The target is a tetratricopeptide repeat-containing protein from Sporomusaceae.

Target sequence: MLTQEEYQQWIADVRENHFPLSEIIVADMNNWRHRSILARALFRVRKYAPAIELFKSIIDVEVNTEEKDCFTLSEVEDKVWCLTELAMCLWKVTRKRKEALSYCREALLFIDRYPNQFNFMDKCEVWSEIQDFIFFTSKKKIRKGKK
Starting binder, a nanobody: QVQLQESGGGLVQAGGSLRLSCAASGGTFSLKNMAWFRQAPGKAREFAAGITLRRGITDYEDSVKGRFTISRDNAKNTMYLQMNSLKPEDTAVYYCAANPVFSFFLIESEDEVDYWGKGTQVTVSS

In silico complex, binder last:
């Protein structure tokens, strides 16, 4: 269970690593949009274990596709980035393809289901990262010819 | 097939400078991250500097911070290592390293490397 003490420590860890982070935009640990911002900041300062924990707290949240809010990303975009960056963190930490791939595939399903919730550049970037991951991590199986 | 070719190594006096280049060929559009590793005589190969190609994020091993600068020229598919204020301890074979997945990650260890160059010798005399 996420605690206020852990959450405040992670904000401090980001700031100690000189990442520019406004405390206002991450202040409410009960708001998943604040958690996603902090998780992405933790990822940027290479605090992968805390980032993974925060991302995992977000991936099951039901998105609101109809209500516009004050955040730069829509809820669908935010969740897709959370899934994608969770996969990145898990690959970095564990090198286990299966778990990272499952979150990549879920992100692609979200993109397919909500195609009008993304700007073109973000959609292409997420799609490209995931396709390259799928292709290059499965290449050794195909090239070794063991099937 | 991605191929990495280092150049620019050689012999230099302490306090001097060298610039290493790593030219990538064969499917280079797929590369996301590159790094320099070095192997001193009798030691394990270790991370020296890394760069993400798309976003230009860099990191350095502590002993080279402030002296080495990693950079890239994506149009030429080439990564560089500018090495200033060289010390005899910098004597090593320097290897170009790369991987093709996830553009946000710096390469930090050998198990993250998918492609290696052949290496170039740098020798710093006292």
């Amino acid at each position: 269970m996420l605690t206020q003490e852990e959450y405040q420590q992670w904000i401090a860890d980001v700031r100690e690593n000189h990442f520019p982070l406004s405390e206002i935009i991450v202040a409410d640990m009960n708001n998943w949009r604040h958690r996603s911002i902090l998780a992405r900041a933790l990822f940027r300062v290479r605090k992968y274990a805390p980032a993974i924990e925060l991302f995992k707290s977000i991936i099951d949240v039901e998105v609101n596709t109809e209500e516009k809010d004050c955040f730069t990303l829509s809820e669908v975009e935010d969740k897709v980035w959370c899934l994608t960056e969770l996969a990145m963190c898990l690959w970095k930490v564990t090198r286990k393809r299966k778990e990272a791939l499952s979150y990549c595939r879920e992100a692609l399903l979200f993109i397919d289901r909500y195609p009008n919730q993304f700007n073109f550049m973000d959609k292409c970037e997420v799609w490209s990262e995931i396709q390259d991951f799928i292709f290059f991590t499965s290449k050794k199986k195909i090239r070794k010819g063991k099937k | 097939q991605v191929q990495l070719q280092e150049s620019g190594g050689g012999l230099v006096q302490a306090g001097g400078s060298l610039r290493l280049s790593c030219a990538a060929s064969g499917g280079t559009f797929s590369l996301k991250n590159m790094a320099w590793f070095r192997q001193a005589p009798g030691k394990a190969r270790e991370f020296a500097a890394g760069i993400t190609l798309r976003r230009g994020i860099t990191d350095y091993e502590d002993s080279v911070k402030g002296r080495f600068t990693i950079s890239r020229d994506n149009a030429k598919n080439t990564m560089y290592l500018q090495m200033n204020s060289l010390k005899p301890e910098d004597t090593a074979v320097y290897y170009c390293a790369a991987n093709p997945v996830f553009s946000f990650f710096l390469i930090e260890s050998e198990d993250e490397v998918d492609y290696w160059g052949k290496g170039t010798q740098v020798t710093v005399s006292s």

Every structure and every binding outcome described here is a computed prediction of interface quality, and no experiment stands behind any of them.

The first variant carries the replacement D59F in the binder's second CDR loop (residues are counted straight along each chain). The starting design has no reliable predicted pose, so what Asp59 touches on the target cannot be said. Predicted binding is weaker, and the starting design remains the running best. Phe59 has no dependable pose either. The swap trades a small charged side chain for a large greasy one, which may suit this position poorly, but no contacts are available to test that.

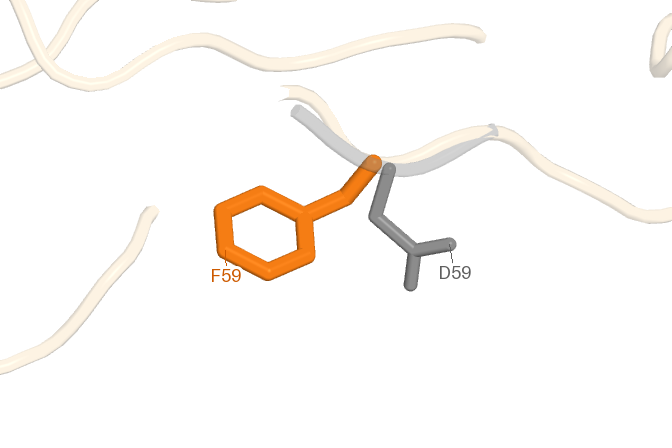
D59F on the binder, with the old side chain in gray and the new one in orange; no target residue, which would be blue, is close enough to be drawn. In every panel, a dashed line is a polar contact in that particular model; only those that persist from model to model count as bonds in the text.

The next variant moves to the third CDR loop, with the replacement F104L. The partners of Phe104 are equally uncertain in the running best. Predicted binding is weaker, so Phe104 stays. The model again gives no trustworthy placement for the new residue. Leucine is greasy like phenylalanine but smaller and without the aromatic ring, and that loss may be what matters.

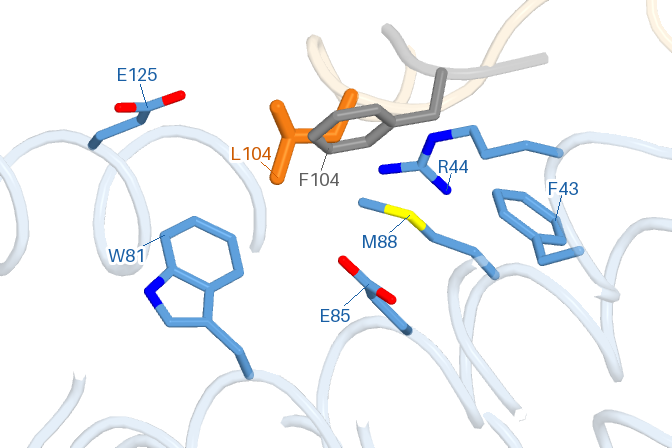
F104L on the binder, with target residues Phe43, Arg44, Trp81, Glu85, Met88 and Glu125.

D59S returns to the second CDR loop, again starting from an Asp59 whose contacts are unknown. Predicted binding is about the same, and the running best is kept unchanged. Ser59 has no clear pose. Serine lacks the charge of aspartate but is small and polar, so this position may tolerate it more easily than a bulky greasy residue.

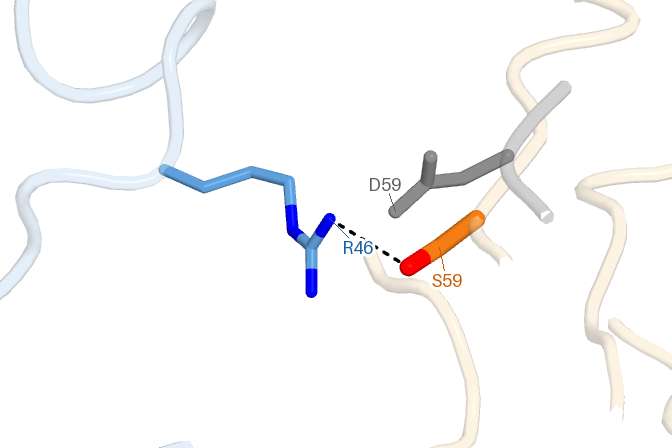
D59S on the binder, with target residue Arg46.

L31I is a replacement in the first CDR loop, between two greasy side chains of the same size and different branching. The contacts of Leu31 cannot be read from the running best. Predicted binding is stronger, and Ile31 is carried forward. The complex now has a pose clear enough to read, yet Ile31 itself makes no steady contact with the target. The contacts therefore do not explain the gain.

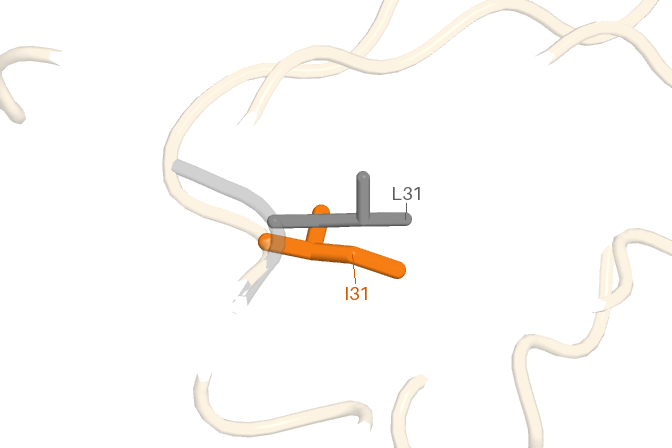
L31I on the binder; no target residue is close enough to be drawn.

K32R changes the neighboring residue. In the running best, Lys32 forms a salt bridge with the target's Asp132. Predicted binding is weaker, and Lys32 is retained. The pose around Arg32 is not dependable. Arginine carries the same positive charge, so charge alone cannot account for the drop, and the contacts offer no other explanation.

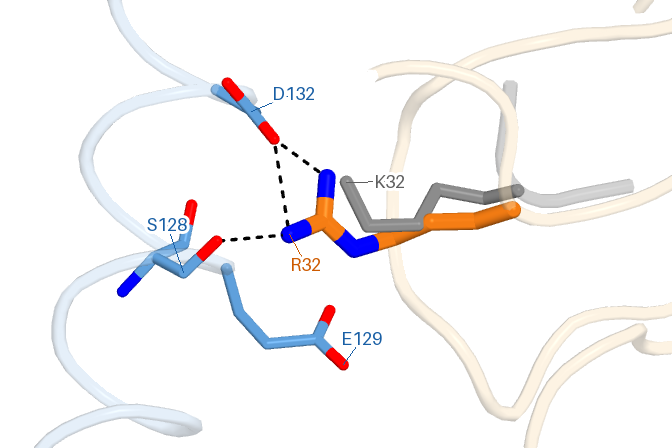
K32R on the binder, with target residues Ser128, Glu129 and Asp132.

The following variant makes two replacements together, R54M in the second CDR loop and L106D in the third. Arg54 packs against the target's Glu125 and forms a salt bridge with it. Leu106 packs against the target's Arg46, while its backbone hydrogen-bonds to Lys92. Predicted binding is far weaker, and neither change is kept. No reliable contacts can be assigned to Met54 or Asp106. Methionine cannot supply the positive charge that pairs with Glu125, which may be part of the cost, but the pair does not show how much each replacement contributes.

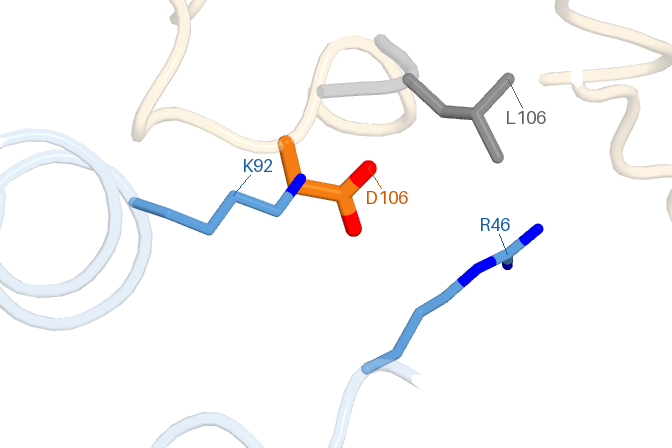
L106D on the binder, laid onto the earlier design's pose, with target residues Arg46 and Lys92.

F102D is made at a residue in the middle of a greasy patch: Phe102 packs against Met88, Trp91 and Phe133 of the target. Predicted binding is far weaker, and the running best keeps Phe102. The model finds no convincing pose for Asp102. The likely reason is that a small, charged side chain is a poor substitute for an aromatic ring among greasy neighbors.

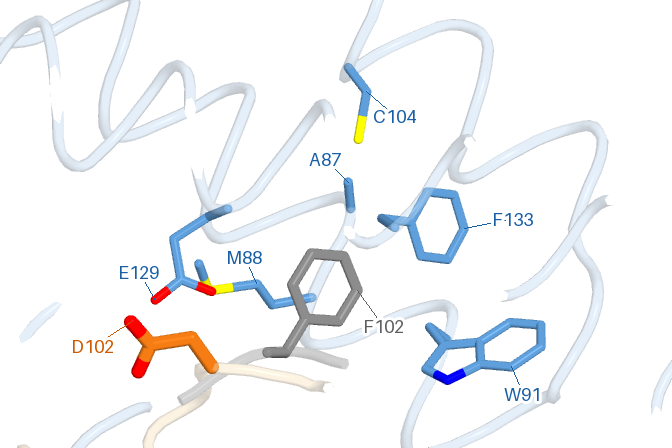
F102D on the binder, laid onto the earlier design's pose, with target residues including Met88, Trp91, Glu129 and Phe133.

R55Y replaces another arginine of the second CDR loop. Arg55, like Arg54 beside it, forms a salt bridge with the target's Glu125. Predicted binding is weaker, and Arg55 stays. Tyr55 cannot be placed with confidence. Tyrosine brings no positive charge to set against Glu125, which probably explains at least some of the loss.

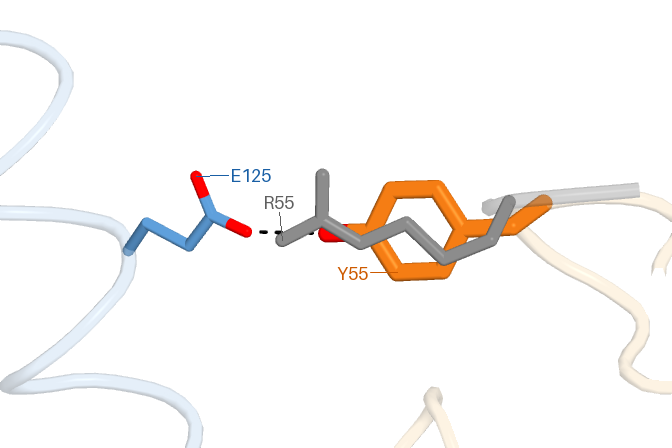
R55Y on the binder, with target residue Glu125.

T58S trims a side chain in the same loop. Thr58 has no steady contact with the target. Predicted binding is essentially unchanged, and the running best still has threonine here. Ser58 makes no steady contact either, which fits a small change between two small polar residues away from the target.

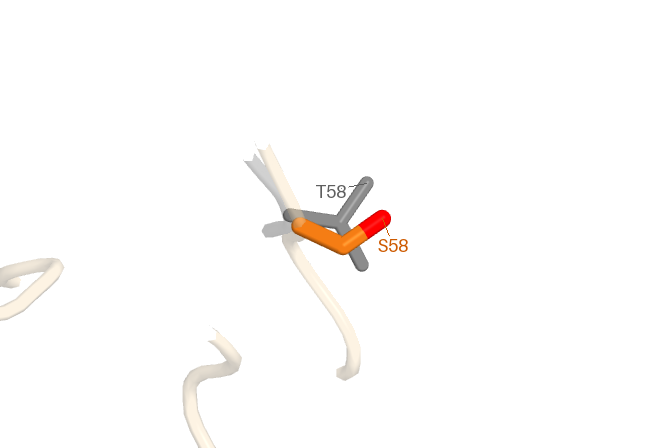
T58S on the binder; no target residue is close enough to be drawn.

L106W tests the third CDR loop's Leu106 by itself. As before, this leucine packs against the target's Arg46, and its backbone hydrogen-bonds to Lys92. Predicted binding is weaker, and leucine is kept. There is no trustworthy pose for Trp106. Tryptophan is also greasy, so its much larger size is the more likely problem.

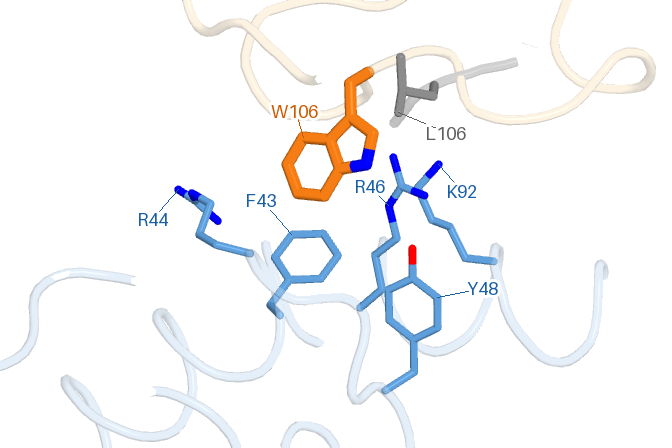
L106W on the binder, with target residues Phe43, Arg44, Arg46, Tyr48 and Lys92.

The next variant combines D59L with D111Y. With a readable pose, Asp59 is seen to pack against the target's Arg46 and form a salt bridge with it, while Asp111 in the third CDR loop only grazes Arg95. Predicted binding is weaker, and both aspartates remain. The contacts of Leu59 and Tyr111 are unresolved. Both replacements remove a negative charge facing a target arginine, a plausible cost, though serine at position 59 made little difference in the earlier, unresolved pose. The pair does not separate the two effects.

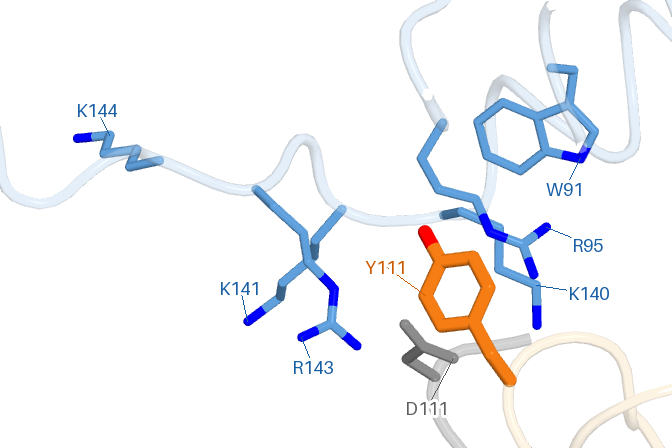
D111Y on the binder, with target residues including Trp91, Arg95, Lys140 and Lys144.

D111Y appears again, now paired with P100T. Pro100 packs against the target's Phe136, and Asp111 has the same slight contact with Arg95. Predicted binding is far weaker, and neither replacement is adopted. Thr100 and Tyr111 both lack a dependable pose. Losing the acid near Arg95 may contribute, but the blame cannot be divided between the two changes.

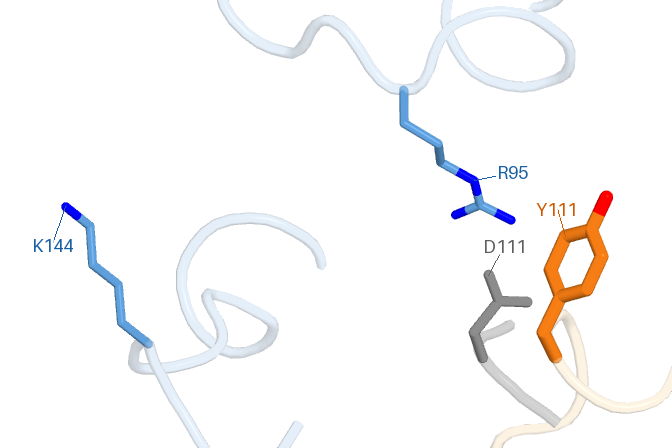
D111Y on the binder, with target residues Arg95 and Lys144.

E108W replaces an acid in the third CDR loop that forms a salt bridge with the target's Lys92. Predicted binding is far weaker, and Glu108 stays in the running best. The model does not settle on a pose for Trp108. Tryptophan has no negative charge to offer the lysine, which is the likeliest reason for the drop.

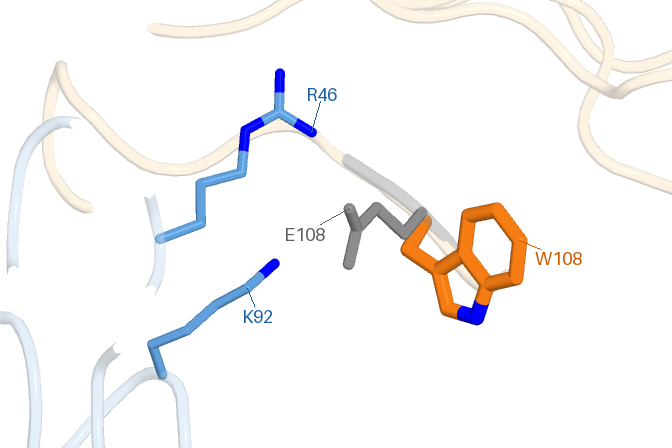
E108W on the binder, laid onto the earlier design's pose, with target residues Arg46 and Lys92.

Another double variant joins P100N and F102Y. Pro100 packs against Phe136 of the target, and Phe102 against Met88, Trp91 and Phe133. Predicted binding is stronger, and both replacements are carried forward. The pose shifts. Asn100 now only brushes Asp132, while Tyr102 packs against Phe43, Trp81, Glu85, Met88 and Glu129 and hydrogen-bonds to Glu85. Elsewhere on the binder, Val101 gains packing on Phe136, Phe105 gains packing on Trp91, and Glu108 gains a hydrogen bond to Tyr48. In exchange, Ser30 loses its packing on Phe136, and Phe104 loses its packing on Phe43 and Met88. Tyrosine keeps an aromatic ring and adds a polar group, which may suit a pocket with both greasy and acidic residues, but the share owed to Asn100 is unknown.

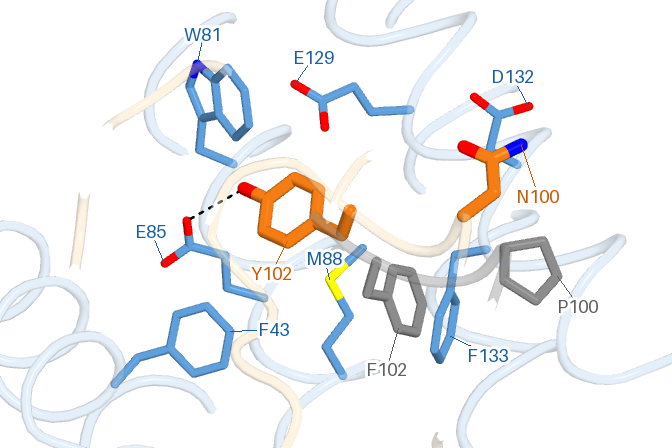
P100N and F102Y on the binder, with target residues including Phe43, Trp81, Glu85, Met88, Glu129 and Asp132.

S109K is made further along the third CDR loop, where Ser109 hydrogen-bonds to the target's Arg95. Predicted binding is stronger, and Lys109 joins the running best. The new side chain makes only slight contact with Arg95. A lost hydrogen bond and two like charges would not suggest a gain, so the local contacts leave this result unexplained.

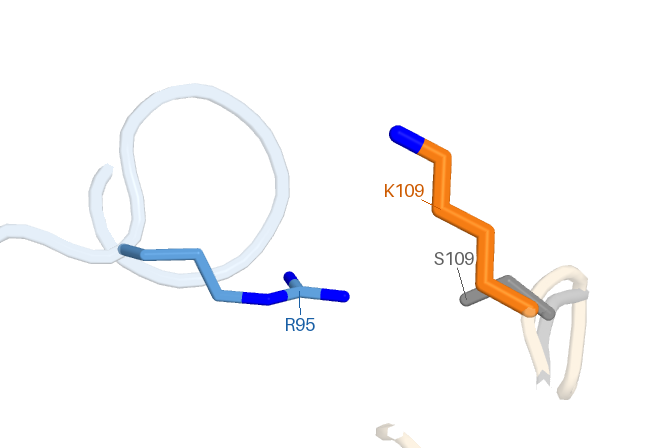
S109K on the binder, with target residue Arg95.

The overall best design is this S109K variant, which also carries L31I, P100N and F102Y. Its predicted binding is far stronger than that of the starting design.

Final binder: QVQLQESGGGLVQAGGSLRLSCAASGGTFSIKNMAWFRQAPGKAREFAAGITLRRGITDYEDSVKGRFTISRDNAKNTMYLQMNSLKPEDTAVYYCAANNVYSFFLIEKEDEVDYWGKGTQVTVSS

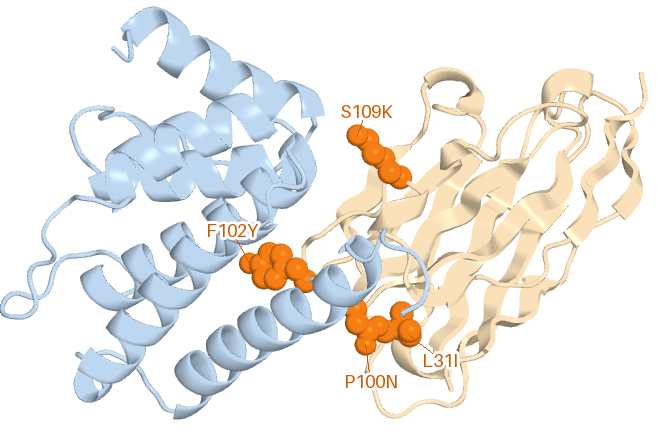
The whole final complex, with the target in pale blue, the binder in pale orange and the side chains that differ from the start as orange spheres.

The predictions favor a binder whose third CDR loop carries most of the interface. At position 102 they favor an aromatic side chain to sit among Phe43, Trp81 and Met88. Tyrosine, which also hydrogen-bonds to Glu85, is part of the best design, though it was tested only alongside P100N; aspartate there is strongly disfavored. Position 106 seems to want leucine: tryptophan weakens the prediction, and aspartate appears only in a losing pair. Phenylalanine is preferred to leucine at 104, though that comparison was made before the pose was clear.

Charge matters around this core. The target's Arg46, Lys92 and Arg95 call for acids, which the final design supplies with Asp59, Glu108, Asp111 and Glu112. Of these, Glu108 has the clearest support. Asp111 was replaced only in losing pairs, and Asp59 gave way to serine without a clear change, although phenylalanine did worse. On the other side, the target's Glu125, Glu129 and Asp132 call for positive charge. Arg54 and Lys32 provide it in the final model, and the predictions also favor keeping Arg55. At position 32 lysine is preferred even to arginine.

What to avoid, then, is an acid in the greasy pocket, a bulky aromatic in place of Glu108 or Leu106, and the loss of charges that face opposite charges on the target. The benefits of Ile31 and Lys109 are worth keeping, but their contacts do not yield a general rule.